User: The target is a PIN domain-containing protein: MKLLLDTSFILELKKKNEMAIDALRRESEEAEDILVSSLTEYELLVGAYYLWLKKRDAGEKIWLDNLLTWLTVRELDERAIKRAAEIRAEALMEGVVLPDMDLLIAVTAEPPAKLLTFDEDHEKMKKLLEKKGVKVLFLNLKQS
The starting design is a 64-residue minibinder: SREFYERLREEIEALGRRRGRERRAAAVIEKLEEAAEDDDDDDDDEDALFLLFLDFIFSVVSPR
Where does it sit?

Expert: Its first and third helices lie against a largely helical site. The target offers hydrophobic side chains, including Leu13, Ile21, Leu24, Ile34 and Trp70, alongside charged ones such as Lys16, Asp22, Arg25 and Glu29. All structures and binding effects here are computed, not measured. Each trial mutates the best binder so far, called the template, and is compared with it.

User: What happens with phenylalanine 4 to valine plus aspartate 47 to glutamate?

Expert: The pair is predicted to bind more weakly. In the template, Phe4 rests against the target's Lys16, and Asp47 forms a salt bridge with that lysine. The variant has no reliable pose, and either mutation could be responsible.

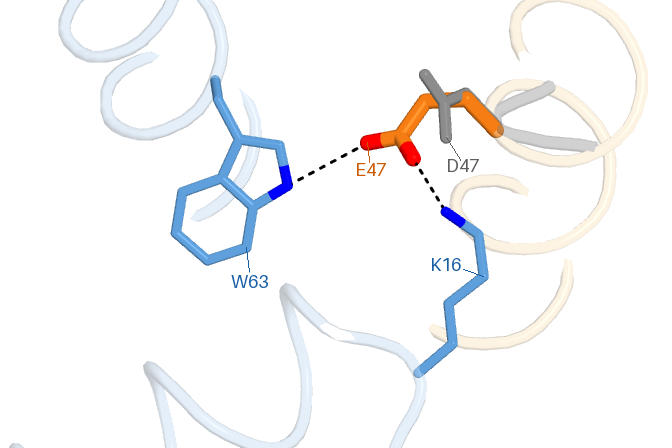
Aspartate 47 to glutamate near the target's Lys16 and Trp63, with the old side chain gray, the new one orange and target residues blue. Dashes in these pictures mark polar contacts in a single prediction; only those that persist from model to model count as bonds in the text.

User: And leucine 51 to methionine?

Expert: Predicted binding is about the same. Both side chains lie against the target's Trp70 from the third helix, so a flexible hydrophobic replacement seems tolerated. The template keeps leucine.

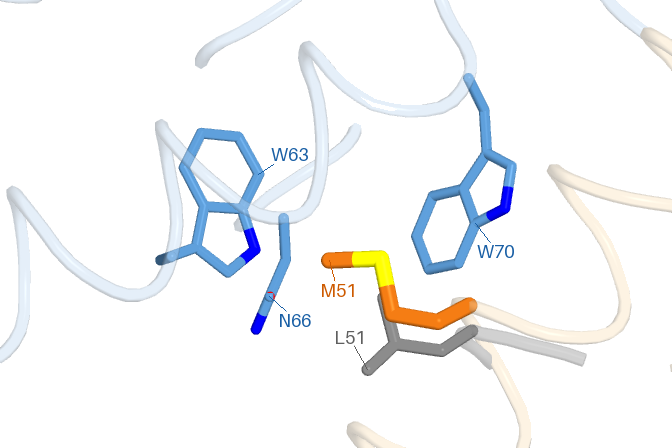
Leucine 51 to methionine, with the target's Trp63, Asn66 and Trp70.

User: What about glutamate 11 to leucine?

Expert: This is predicted to bind much more tightly and becomes the template. Glu11, in the first helix, forms a salt bridge with the target's Arg25 but also sits near the negative Asp22. Leucine gives up the bridge and still packs against Arg25. Removing the repulsion while covering the arginine's hydrocarbon stem probably outweighs that loss.

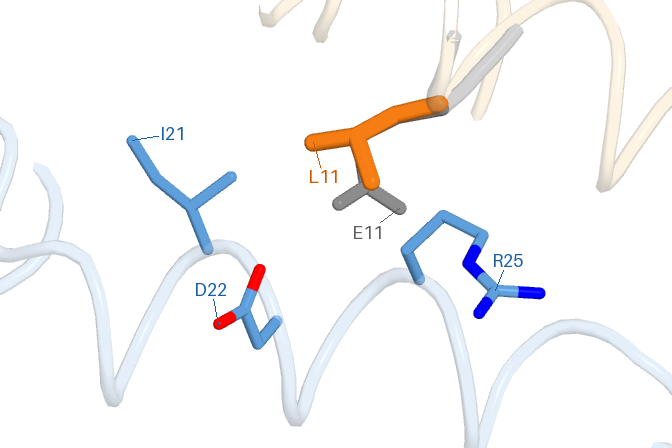
Glutamate 11 to leucine, with the target's Ile21, Asp22 and Arg25.

User: Does leucine 32 to methionine matter?

Expert: Predicted binding hardly changes, and the template stays. This position is in the second helix, where neither residue makes lasting contact with the target.

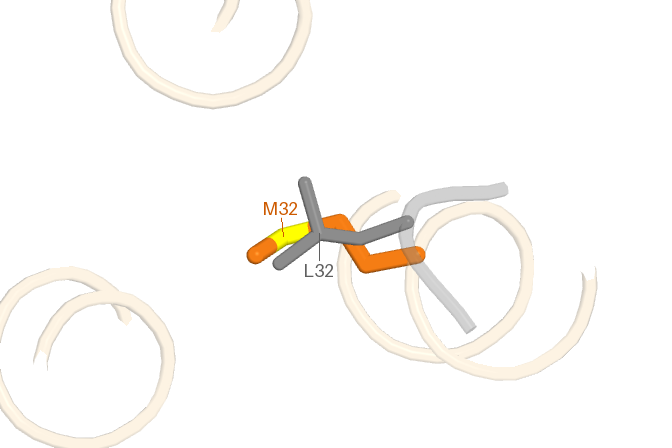
Leucine 32 to methionine, with no target residue near enough to draw.

User: How about phenylalanine 4 to isoleucine with arginine 18 to methionine?

Expert: Together they are predicted to bind much more weakly. The template's Arg18, in the first helix, forms salt bridges with the target's Glu29 and Glu30, which methionine cannot do. The ring beside Lys16 goes too. No dependable pose emerges, and the two effects cannot be separated.

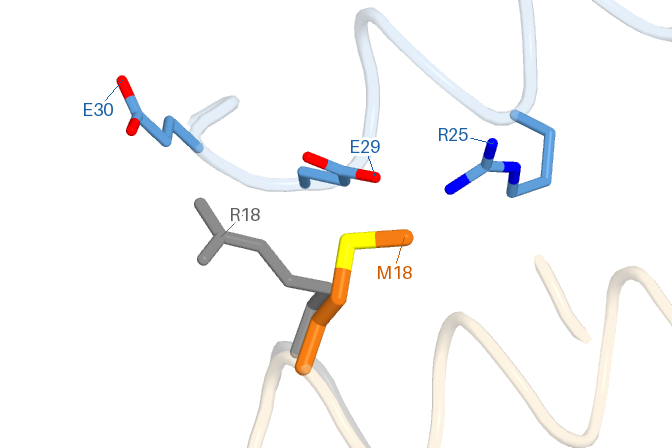
Arginine 18 to methionine, overlaid on the earlier design's pose, with the target's Arg25, Glu29 and Glu30.

User: And phenylalanine 4 to asparagine alone?

Expert: The prediction is much weaker binding, with no trustworthy pose. This isolates position 4: a small polar amide presumably cannot replace a broad ring against the carbon chain of the target's Lys16.

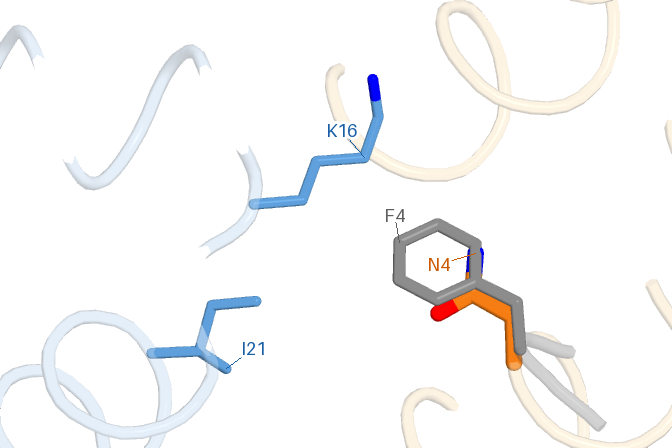
Phenylalanine 4 to asparagine, with the target's Lys16 and Ile21.

User: What do leucine 15 to lysine and leucine 51 to methionine do together?

Expert: They are predicted to bind much more weakly. The template's Leu15 nestles against the target's Arg25, Ser28 and Glu29. Since Met51 alone is neutral, lysine is the likelier cause, perhaps by bringing positive charge beside Arg25, though the variant's placement is too uncertain to tell.

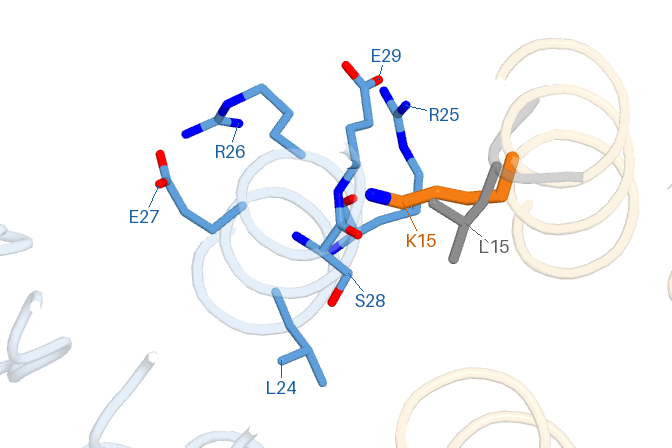
Leucine 15 to lysine, overlaid on the earlier design's pose, with target residues including Arg25, Ser28 and Glu29.

User: What of phenylalanine 4 to leucine with arginine 19 to lysine?

Expert: Much weaker binding is predicted. Lys19 preserves the arginine's hydrogen bonds to the target backbone at Ser28, Glu29 and Ala31. Leu4, however, only grazes Lys16, and the binder's Ile57 loses contact with Arg25. That points toward position 4, without clearing the lysine.

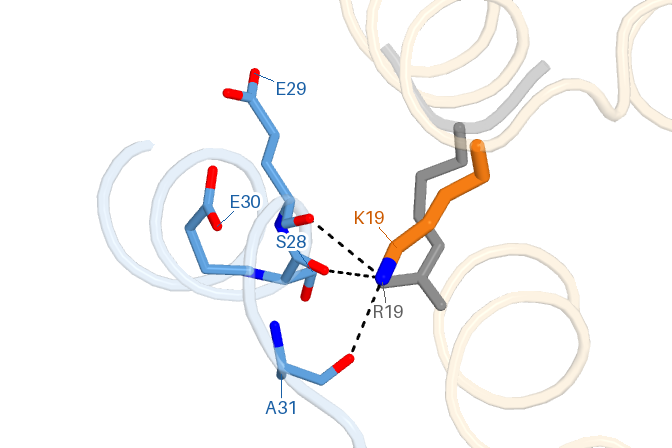
Arginine 19 to lysine, with the target's Ser28, Glu29, Glu30 and Ala31.

User: How does phenylalanine 50 to tryptophan fare?

Expert: It is predicted to bind much more weakly. Phe50, in the third helix, fits against the target's Leu13, Lys16 and Ile21. Tryptophan yields no convincing pose, possibly because its double ring is too bulky there.

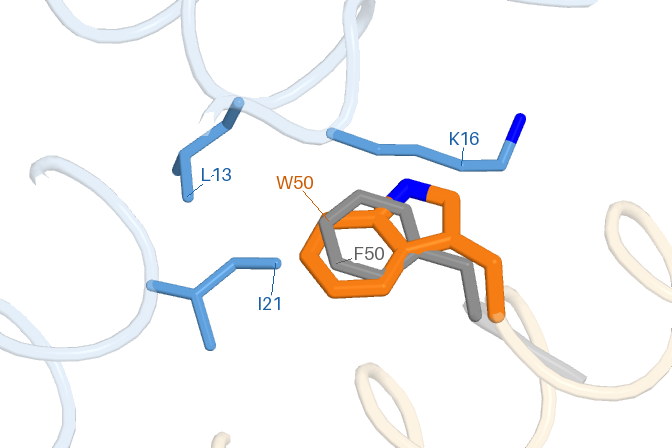
Phenylalanine 50 to tryptophan, with the target's Leu13, Lys16 and Ile21.

User: And phenylalanine 58 to tyrosine?

Expert: Tyrosine is predicted to bind more weakly. Phe58, late in the third helix, meets the target's Ile34, Leu67, Trp70 and Leu71. Tyr58 gains a hydrogen bond to Thr72 but leaves Ile34 and Leu67, while the binder's Leu54 and Ile57 lose their contacts with Trp70 and Arg25. The hydroxyl seems to cost more in packing than it returns.

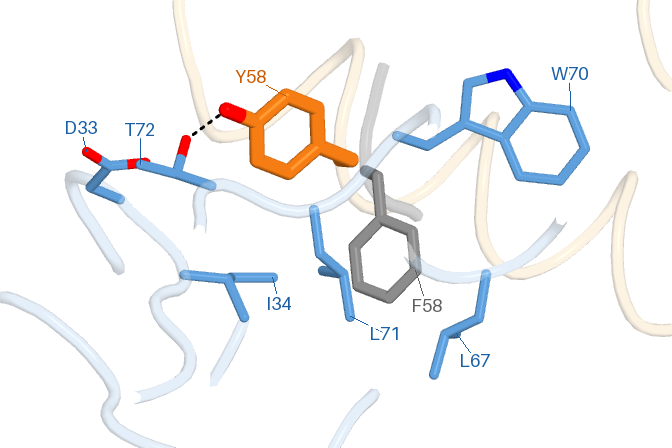
Phenylalanine 58 to tyrosine, with target residues including Ile34, Leu67, Trp70 and Thr72.

User: What about arginine 19 to valine with leucine 54 to phenylalanine?

Expert: This combination is predicted to bind much more weakly and has no reliable pose. Valine's side chain cannot make Arg19's hydrogen bonds to the target backbone, and phenylalanine may crowd the spot where Leu54 meets the target's Trp70. Either could explain it.

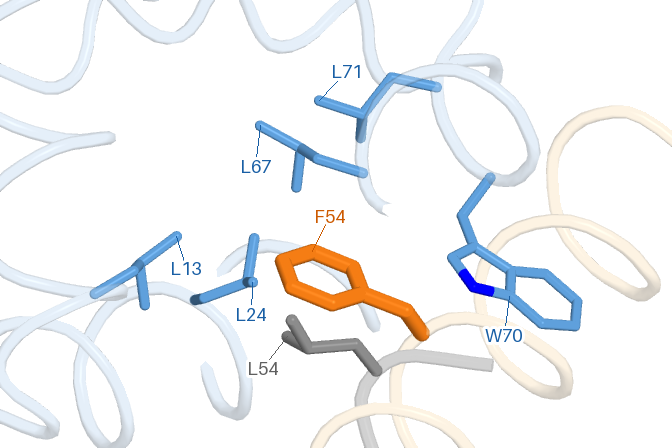
Leucine 54 to phenylalanine, with the target's Leu13, Leu24, Leu67, Trp70 and Leu71.

User: And aspartate 45 to alanine with phenylalanine 50 to leucine?

Expert: The pair is predicted to bind more tightly, so both enter the template. Neither residue at 45 steadily touches the target. Leu50 trades the ring's contacts for the target's Lys14, and the binder's Phe4, Glu46 and Leu51 newly reach Ile21, Lys16 and Trp63, respectively. A smaller residue may let the helices settle, while alanine may stabilize the third helix. Neither can take sole credit.

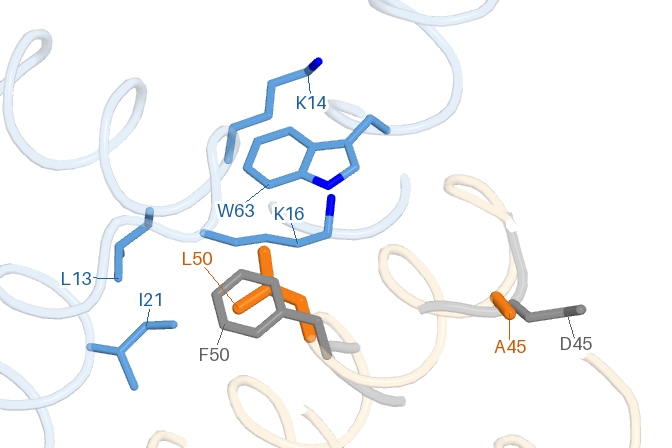
Phenylalanine 50 to leucine and aspartate 45 to alanine, with the target's Leu13, Lys14, Lys16, Ile21 and Trp63.

User: What does leucine 15 to threonine do?

Expert: Predicted binding becomes much weaker. Leucine covers the target's Arg25, Ser28 and Glu29, whereas threonine only brushes the first two. Together with the lysine trial, this suggests a need for hydrophobic bulk here.

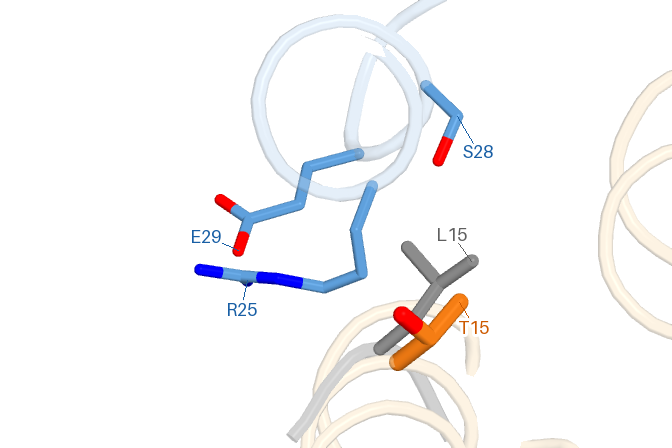
Leucine 15 to threonine, with the target's Arg25, Ser28 and Glu29.

User: How about arginine 7 to glutamine with glutamate 46 to proline?

Expert: That variant is predicted to bind much more weakly. Arg7, in the first helix, forms salt bridges with the target's Glu18 and Asp22; glutamine merely touches Glu18. Pro46 still contacts Lys16 but may disturb the third helix. Both are plausible causes.

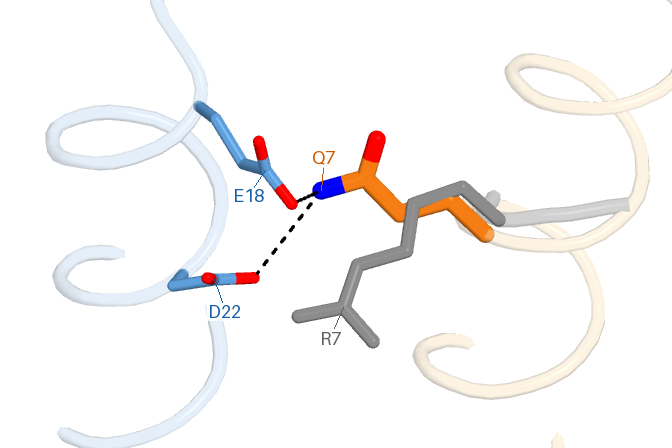
Arginine 7 to glutamine, with the target's Glu18 and Asp22.

User: And isoleucine 57 to leucine?

Expert: Leucine is predicted to bind more weakly. This third-helix position keeps the target's Leu24 but swaps Arg25 for Ser28, and the binder's Leu50 loses Lys14. Moving the side chain's branch away from the backbone may spoil the fit.

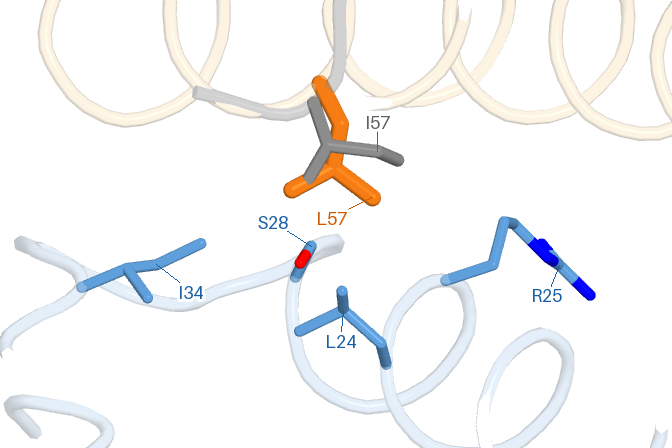
Isoleucine 57 to leucine, with the target's Leu24, Arg25, Ser28 and Ile34.

User: What about aspartate 55 to alanine with isoleucine 57 to valine?

Expert: Tighter binding is predicted, and both are carried forward. Ala55 loses aspartate's hydrogen bond to the target's Trp70 but still packs against it. Val57 keeps Leu24 and drops Arg25. The binder's Leu54 gains Leu13 and Ser59 gains Trp70, although Leu51 leaves that tryptophan. Removing charge beside the ring may help, as may a smaller residue with isoleucine's branching, but their shares are unknown.

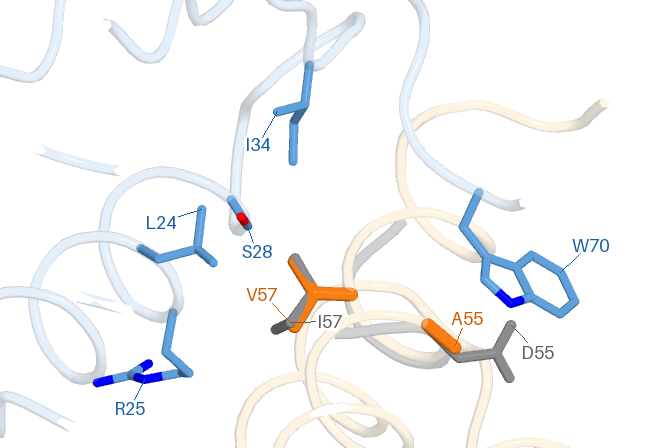
Isoleucine 57 to valine and aspartate 55 to alanine, with target residues including Leu24, Arg25 and Trp70.

User: And glutamate 10 to serine with glutamate 46 to aspartate?

Expert: Predicted binding is essentially unchanged, so neither is kept. Position 10 has no steady target contact with either residue, and Asp46 lies against the target's Lys16 as glutamate does.

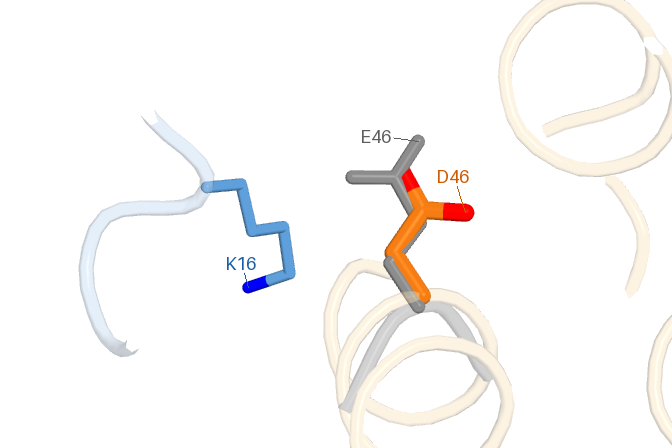
Glutamate 46 to aspartate, with the target's Lys16.

User: Which design comes out best overall?

Expert: The one combining glutamate 11 to leucine, aspartate 45 to alanine, phenylalanine 50 to leucine, aspartate 55 to alanine and isoleucine 57 to valine. It has a confidently modelled interface and is predicted to bind much more tightly than the start.
Its sequence is: SREFYERLRELIEALGRRRGRERRAAAVIEKLEEAAEDDDDDDDAEDALLLLFLAFVFSVVSPR

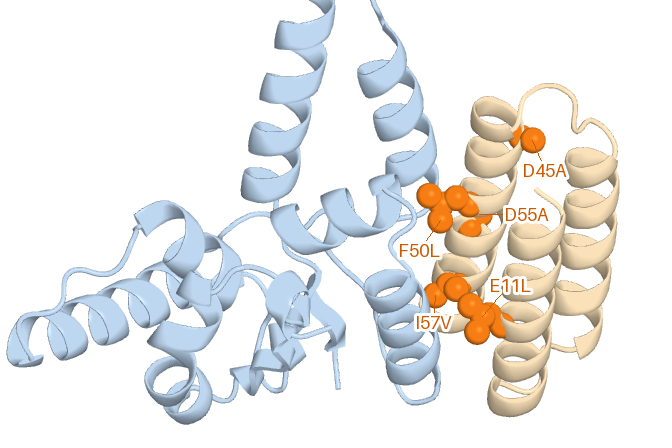
The whole final complex, with the target pale blue, the binder pale orange and side chains that differ from the start as orange spheres.

User: So what does this target want from a binder?

Expert: Along the binder's first helix, the predictions favor Phe4 against the target's Lys16 and Ile21, and leucines at 11 and 15 covering Arg25. Around them, Arg7 pairs with Asp22, Arg18 lies against Glu29, and Arg19 hydrogen-bonds to the target backbone, though these arginines are only ever mutated alongside other positions.

Along the third helix, they favor Asp47 paired with the target's Lys16, then hydrophobic side chains of modest size: Leu50 by Ile21, Leu54 by Leu13, Ala55 by Trp70 and Val57 by Leu24. Phe58 fills the hydrophobic patch around Ile34 and Leu67.

The predictions argue against negative charge at 11, smaller residues at 4, polar ones at 15, tryptophan at 50, leucine at 57 and a hydroxyl on the ring at 58. Overall, they favor snug hydrophobic packing, even at the cost of a salt bridge or hydrogen bond.